Mutations in a minibinder designed against the copper chaperone PCu(A)C

The target was the copper chaperone PCu(A)C from Bradyrhizobium, possibly a single domain of it.

Target sequence: MTNARVPASDQIGTDLPLVMTIRNDAAEADALLRVRCGFANFAVKHAVDRGEGAPAMREIKSIPIPENKTIELKHDGYHVMLLQTRQKLTDGEKFTCAVVFQKAGTKETEVQVTRTP

Starting binder sequence: SKKAEELKKKFFELAEELYKEVEENKDKSPLSEDAREFILENLEIARRLIREGKISVKTLKQAIREILNEAENYPSSEALEEIRKVLEELEKQ

Co-folded model of the target and the binder:
């Protein structure tokens, strides 16, 4: 896991996308099951449906991580949504979050707060 | 709405029952330790937020879905079935 980011926000109790790059070098598929960040109350997984209307987020049980691939979580694709932040998030802050994979187990990642849209 | 608040209160009580059941039955549970911890933690967070009046129906539904996803393989339980019914009613709100 690399380049994990959340948007800066001066609001508490808001929902923010967590995006990152995930590399699976294994010969078998994995799945992102859960995320825990202490600065948010819950985390859910989303896919984005791109039908004829505006893009629509859909809750999913896990994010697929294909074998021998690198995927990028993005707000307009697969991503994690952090729900009900507990504190303001200032540009430049860093937090550690736990990410649980079906095969790889629990991994910690540094999450950077950034103003980038 | 009064219905949504009734459903939150009902979930609060059921979440306590499920918490105790999951905590007390670890030896007979098919859940991994990680899945158990996730379920217990999310139940406690949701109960706290309901008590404090700090959770929307939308967010509560999301939290319940995550809990039920992790409890998919958990043995049949009265608390789980009632929680599923509460979620179904919340979906109508």
């Amino acid at each position: 896991m690399t380049n994990a980011r959340v948007p800066a926000s001066d609001q508490i109790g808001t929902d923010l996308p967590l995006v990152m790059t995930i590399r699976n070098d294994a010969a078998e598929a994995d799945a992102l099951l859960r995320v825990r960040c202490g600065f948010a109350n819950f985390a859910v997984k989303h896919a984005v449906d791109r039908g004829e209307g505006a893009p629509a987020m859909r809750e999913i049980k896990s994010i697929p991580i294909p074998e021998n691939k690198t995927i990028e979580l993005k707000h307009d694709g697969y991503h994690v949504m952090l729900l009900q932040t507990r504190q303001k998030l200032t540009d430049g802050e860093k937090f550690t979050c736990a990410v649980v994979f079906q095969k790889a187990g629990t991994k910690e990642t540094e999450v950077q707060v950034t103003r980038t849209p | 709405s009064k219905k949504a608040e009734e459903l939150k209160k009902k979930f609060f009580e059921l979440a306590e029952e499920l918490y105790k059941e999951v905590e007390e039955n670890k030896d007979k549970s098919p859940l991994s330790e990680d899945a158990r911890e996730f379920i217990l933690e999310n139940l406690e967070i949701a109960r706290r937020l309901i008590r404090e009046g700090k959770i929307s129906v939308k967010t509560l539904k999301q939290a319940i879905r995550e809990i039920l996803n992790e409890a998919e393989n958990y043995p049949s339980s009265e608390a789980l079935e009632e929680i599923r019914k509460v979620l179904e009613e919340l979906e109508k709100q």

All structures and binding outcomes described here were predicted by computation, and none was measured.

With lysine in place of the binder's Glu16, the predicted association with the target seemed to hold. Neither side chain made steady contact with the target from this position in helix 1, which probably explains why reversing the charge mattered little. The starting design remained the reference, the best design so far.

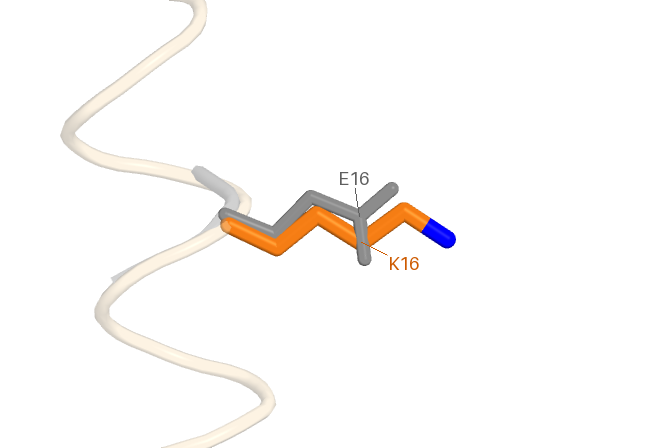
Lysine in place of Glu16, with the old side chain gray and the new one orange; target residues, blue in the close-ups, are too distant to appear. Here and below, any dashes link polar atoms that lie close in one sampled model; some don't hold up in repeat predictions, and the text doesn't count them.

For glycine in place of the binder's Ala63, the model indicated impaired binding. The alanine methyl group, in helix 3, had rested against target Phe42, whereas glycine hardly reached the ring. Removing this small hydrophobic contact was a likely cause, and glycine's flexibility may also have destabilized the helix. Alanine was retained.

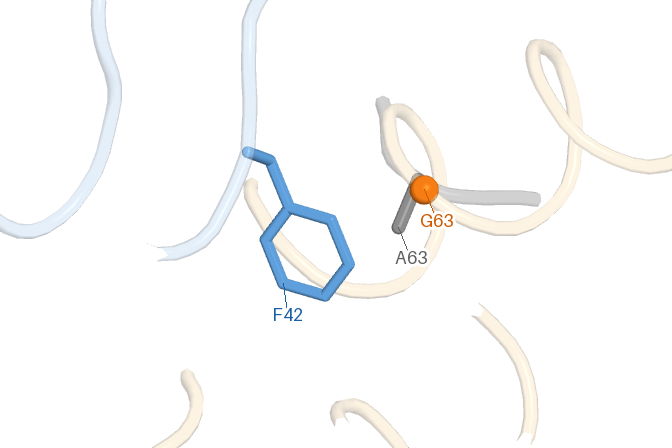
Glycine in place of Ala63, beside target Phe42.

When isoleucine was put in place of the binder's Ala63, predicted binding went down. Isoleucine still lay against target Phe42, but the binder's Gln62 lost its hydrogen bond to target Glu59, and the binder's Glu66 came close to that same negative residue. The branched side chain may have been too bulky, shifting its neighbors. Together with the glycine result, this suggested a space suited to a methyl group.

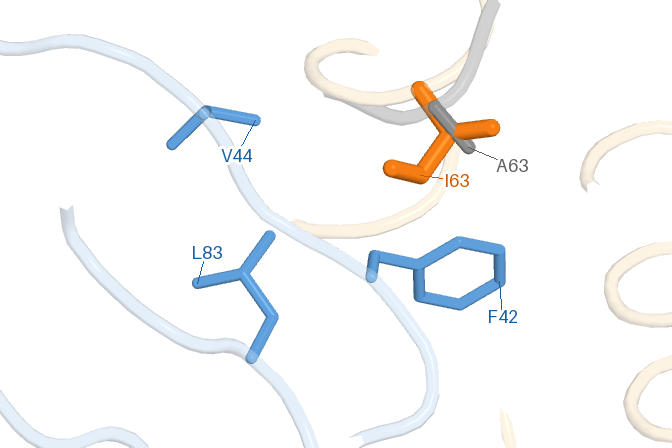
Isoleucine in place of Ala63, with target Phe42, Val44 and Leu83.

With lysine in place of Glu16, glutamate in place of Asp34 and methionine in place of Ala71, the binder's modelled association seemed to improve. Glu34, in helix 2, kept the aspartate's salt bridge to target Arg34 and its contact with target Val100, and its longer side chain also packed along the arginine. Neither Lys16 nor Met71 contacted the target steadily. The extra packing offered a plausible explanation, but only Lys16 had been tested alone, so the gain could not be assigned to one mutation. This variant became the reference.

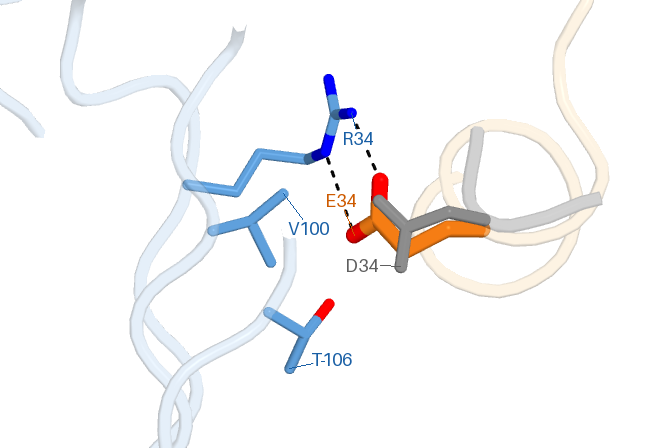
Glutamate in place of Asp34, with target Arg34, Val100 and Thr106.

Model output for leucine in place of the binder's Ile45 showed essentially unaltered binding. Both isomers packed against target Asn41 and Phe42 from helix 2, so the position appeared tolerant of a change in branching. The binder's Arg48 was no longer near the similarly charged target Arg86, but this brought no evident benefit. The reference was unchanged.

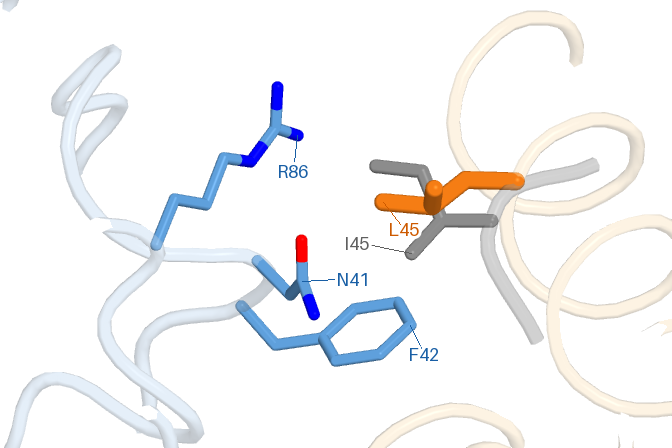
Leucine in place of Ile45, with target Asn41, Phe42 and Arg86.

Predicted binding went down sharply with glutamine in place of Lys54, aspartate in place of Asn69 and tyrosine in place of Glu72 in the binder. Gln54 preserved the loop's backbone hydrogen bond to target Gln84. Asp69 still touched target Lys61 but lacked the asparagine's hydrogen bond to its backbone, while Tyr72 gave up the glutamate's salt bridge to that lysine and found no steady partner. Weaker anchoring around target Lys61 may have been responsible, although the mutations were not separated. None was kept.

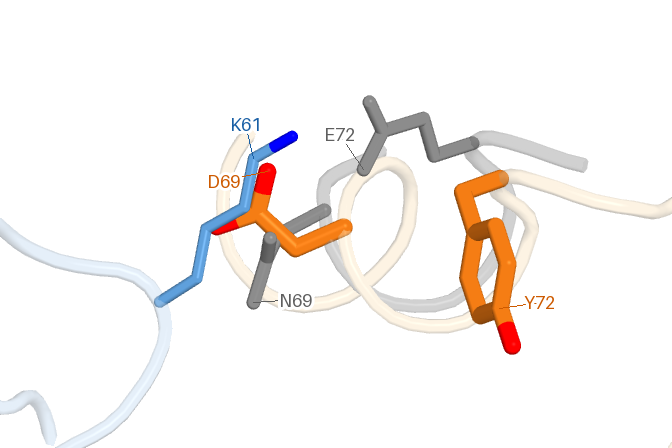
Aspartate in place of Asn69 and tyrosine in place of Glu72, near target Lys61.

With proline in place of Ala46, methionine in place of Ile55 and isoleucine in place of Glu66, the binder's computed association seemed to deteriorate. Pro46 and Ile66 gained packing against target Phe42, but Met55 only grazed it and the binder's Asn42 lost contact with it. Ile66 kept the contact with target Val44 but could not form the salt bridge to target Lys45, and the binder's Thr59 left target Gln84. Proline may also have distorted helix 2. The cause remained unresolved, and the variant was discarded.

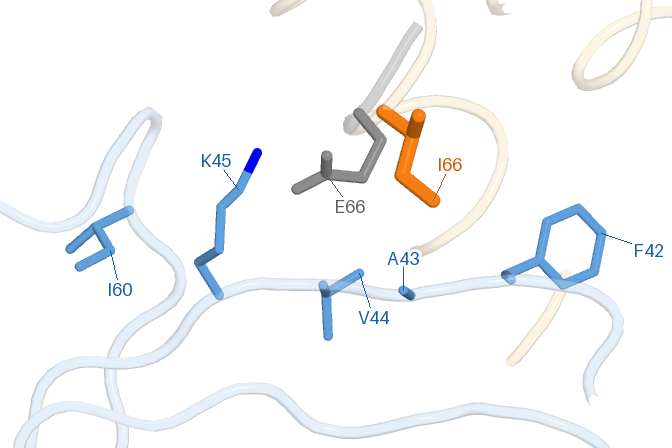
Isoleucine in place of Glu66, with target Phe42, Ala43, Val44, Lys45 and Ile60.

For threonine in place of the binder's Ile45, the model returned about the same binding. Threonine is smaller and more polar but branches in the same way, and it maintained the contacts with target Asn41 and Phe42. A large hydrophobic side chain therefore seemed unnecessary here. Isoleucine stayed in the reference.

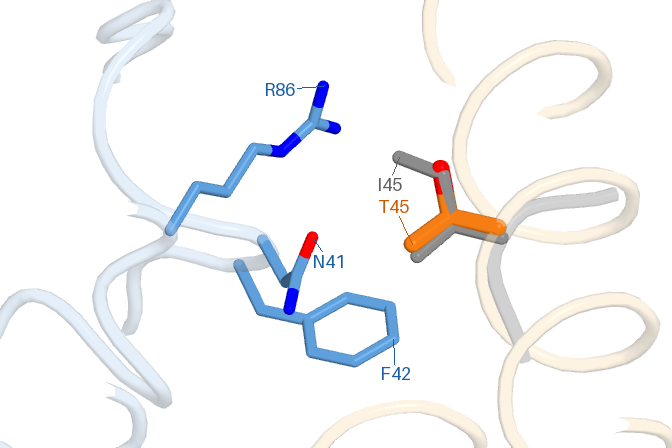
Threonine in place of Ile45, with target Asn41, Phe42 and Arg86.

When the binder carried alanine in place of Glu34, serine in place of Ala35 and tyrosine in place of Ile45, predicted binding fell steeply. Ala34 lost the salt bridge to target Arg34 and the packing against target Val100. Ser35, like the alanine before it, only brushed target Arg34. Tyr45 added target Arg86 to its contacts with target Asn41 and Phe42, and the binder's Glu41 gained packing against target Arg36. The missing salt bridge was a plausible cause, but tyrosine's bulk or serine's weaker helix preference could have contributed. The reference stood.

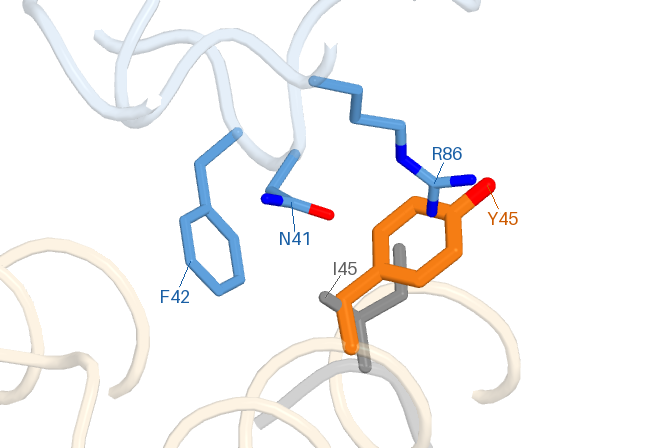
Tyrosine in place of Ile45, with target Asn41, Phe42 and Arg86.

With arginine in place of the binder's Glu70, the modelled association seemed to deteriorate markedly. The glutamate, in helix 3, had packed against target Arg34 and formed a salt bridge with it, whereas the arginine merely grazed target Leu33. The binder's Glu41 picked up a salt bridge to target Arg34, but its Glu34 lost packing there and its Thr59 lost contact with target Gln84. Replacing attraction with repulsion probably unsettled the wider interface. Glu70 was retained.

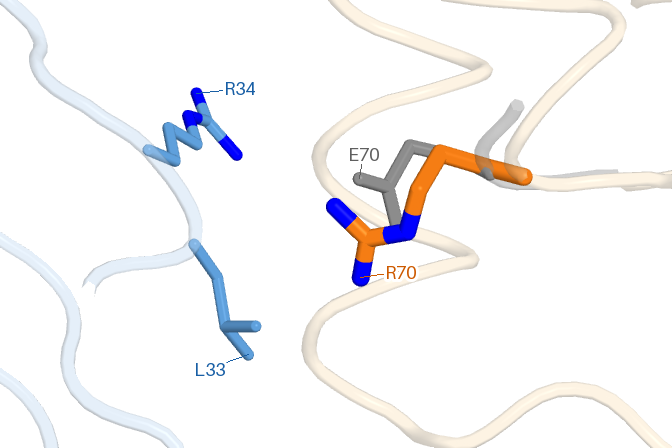
Arginine in place of Glu70, with target Leu33 and Arg34.

The model's verdict on serine in place of the binder's Ala46 was largely unaltered binding. Both small side chains made only marginal contact with target Phe42 from helix 2, so the added hydroxyl apparently had little to gain or disturb. The mutation was not carried forward.

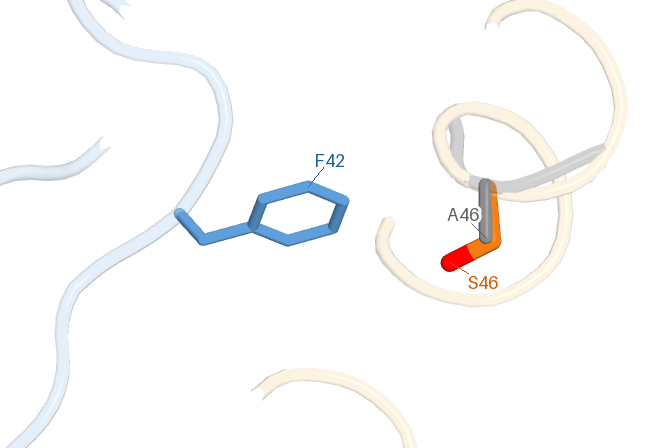
Serine in place of Ala46, beside target Phe42.

Predicted binding went up with alanine in place of the binder's Gln62. In the reference, this helix 3 glutamine had packed against target Glu59 and Leu83, without the hydrogen bond seen in the starting design. Alanine touched those residues and target Val44 only lightly, while the binder's Glu41 gained packing against target Arg36. Removing a flexible polar group from beside a hydrophobic surface may have let the helices settle better, and alanine also favors helix formation. This variant became the reference.

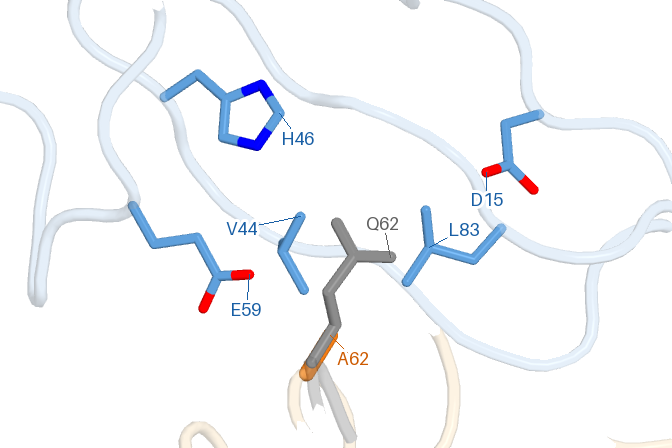
Alanine in place of Gln62, with target Asp15, Val44, His46, Glu59 and Leu83.

With tryptophan in place of the binder's Glu66, the computed association seemed to hold. The indole ring kept the contact with target Val44 and reached target Arg34, but the salt bridge to target Lys45 disappeared. The binder's Phe38 gained packing against target Arg36 and Val100, and its Asn42 formed a hydrogen bond to target Arg36, while its Ile55 left target Phe42. These gains and losses may have cancelled out. The reference kept glutamate.

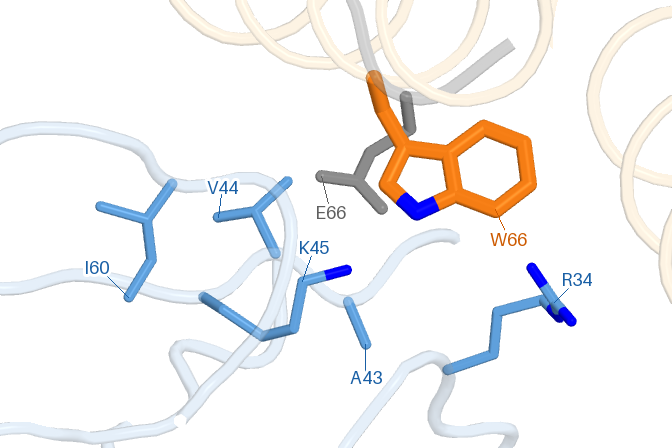
Tryptophan in place of Glu66, with target Arg34, Ala43, Val44, Lys45 and Ile60.

Model output for phenylalanine in place of the binder's Ala46 pointed to impaired binding. The new ring packed against target Phe42, which alanine had scarcely reached, so the contacts alone did not explain the decline. Since serine was tolerated, a large side chain may have crowded the binder residues already surrounding target Phe42. Alanine was retained.

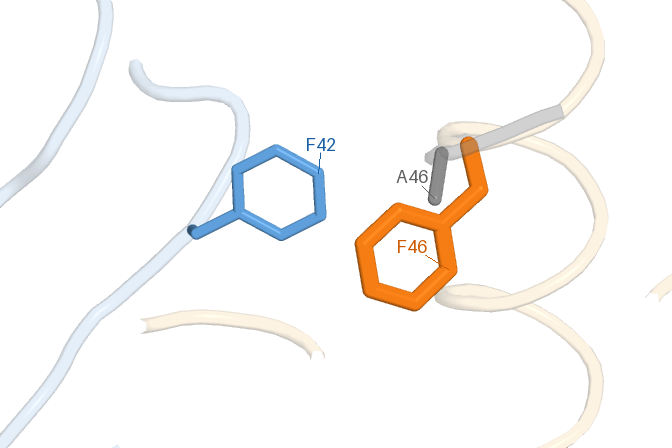
Phenylalanine in place of Ala46, beside target Phe42.

When valine was put in place of the binder's Ala35, predicted binding went up. Both residues had only glancing contact with target Arg34 from helix 2, and no new interaction accounted for the improvement. Valine may have acted indirectly, by supporting the neighboring Glu34 or the binder's own packing. This variant became the reference.

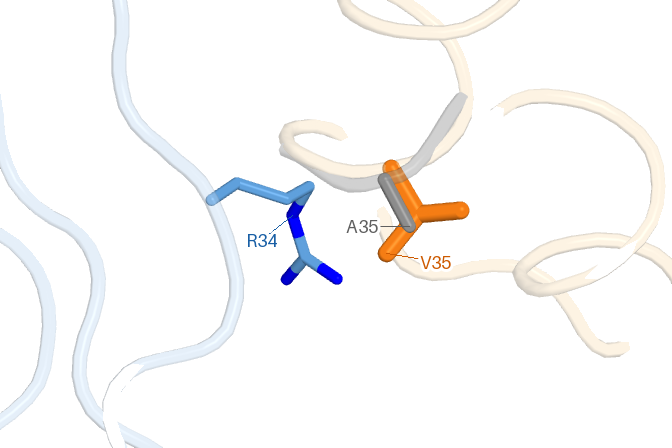
Valine in place of Ala35, near target Arg34.

With lysine in place of the binder's Ala63, the predicted association seemed to deteriorate severely. Alanine had sat against target Phe42, but the lysine variant could not be placed reliably on the target, leaving its contacts uncertain. A long, charged side chain was probably a poor match for a small hydrophobic space, consistent with the glycine and isoleucine results. The reference was unchanged.

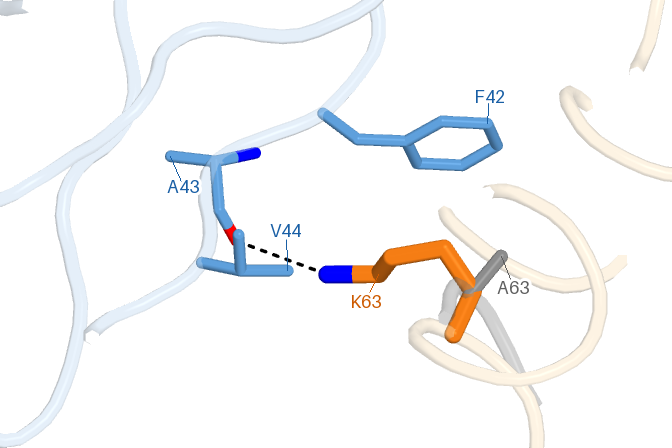
Lysine in place of Ala63, with target Phe42, Ala43 and Val44.

For leucine in place of Asn42, tryptophan in place of Ala46 and glutamine in place of Asn69 in the binder, the model indicated greatly impaired binding. Previously, the binder's Asn42 had packed against target Phe42, its Ala46 had grazed that ring, and its Asn69 had touched target Lys61. No dependable arrangement of the complex emerged for the variant. Crowding by tryptophan would agree with the phenylalanine result, but the other mutations could not be excluded as causes. None was adopted.

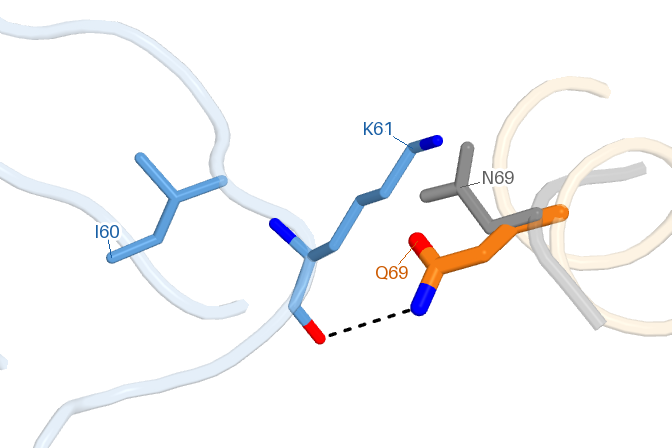
Glutamine in place of Asn69, with target Ile60 and Lys61.

The best design overall was the variant that introduced Val35, which also carried Lys16, Glu34, Ala62 and Met71. It was predicted to bind far better than the starting design, with a confidently modelled interface.

Final binder sequence: SKKAEELKKKFFELAKELYKEVEENKDKSPLSEEVREFILENLEIARRLIREGKISVKTLKAAIREILNEMENYPSSEALEEIRKVLEELEKQ

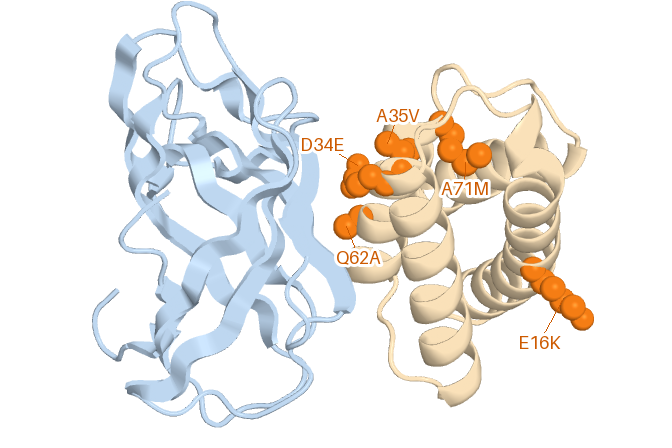
The final complex, with the target pale blue, the binder pale orange and the side chains that differ from the start as orange spheres.

Overall, the predictions favored a close, uncrowded fit around target Phe42, supplied by the binder's Asn42, Ile45, Leu49, Ile55, Thr59 and Ala63. Alanine was preferred at binder position 63, and a small residue at 46. Position 45 accepted isoleucine, leucine or threonine. Alanine outperformed glutamine at 62, and valine outperformed alanine at 35, although neither gained direct packing.

Around this hydrophobic center, the predictions favored complementary charges. The binder's Glu34 and Glu70 paired with target Arg34, against which its Phe38 also packed. Its Glu41 paired with target Arg36, its Arg65 with target Glu59, and its Glu72 with target Lys61, while its Lys54 made a backbone hydrogen bond to target Gln84. Binder position 66 accepted either glutamate, paired with target Lys45, or tryptophan. The changes most clearly disfavored were a positive charge at binder position 70, glycine or larger residues at 63, and aromatic bulk at 46. Removing the acids at 34 or 72 also appeared risky, though this was seen only in combined mutations.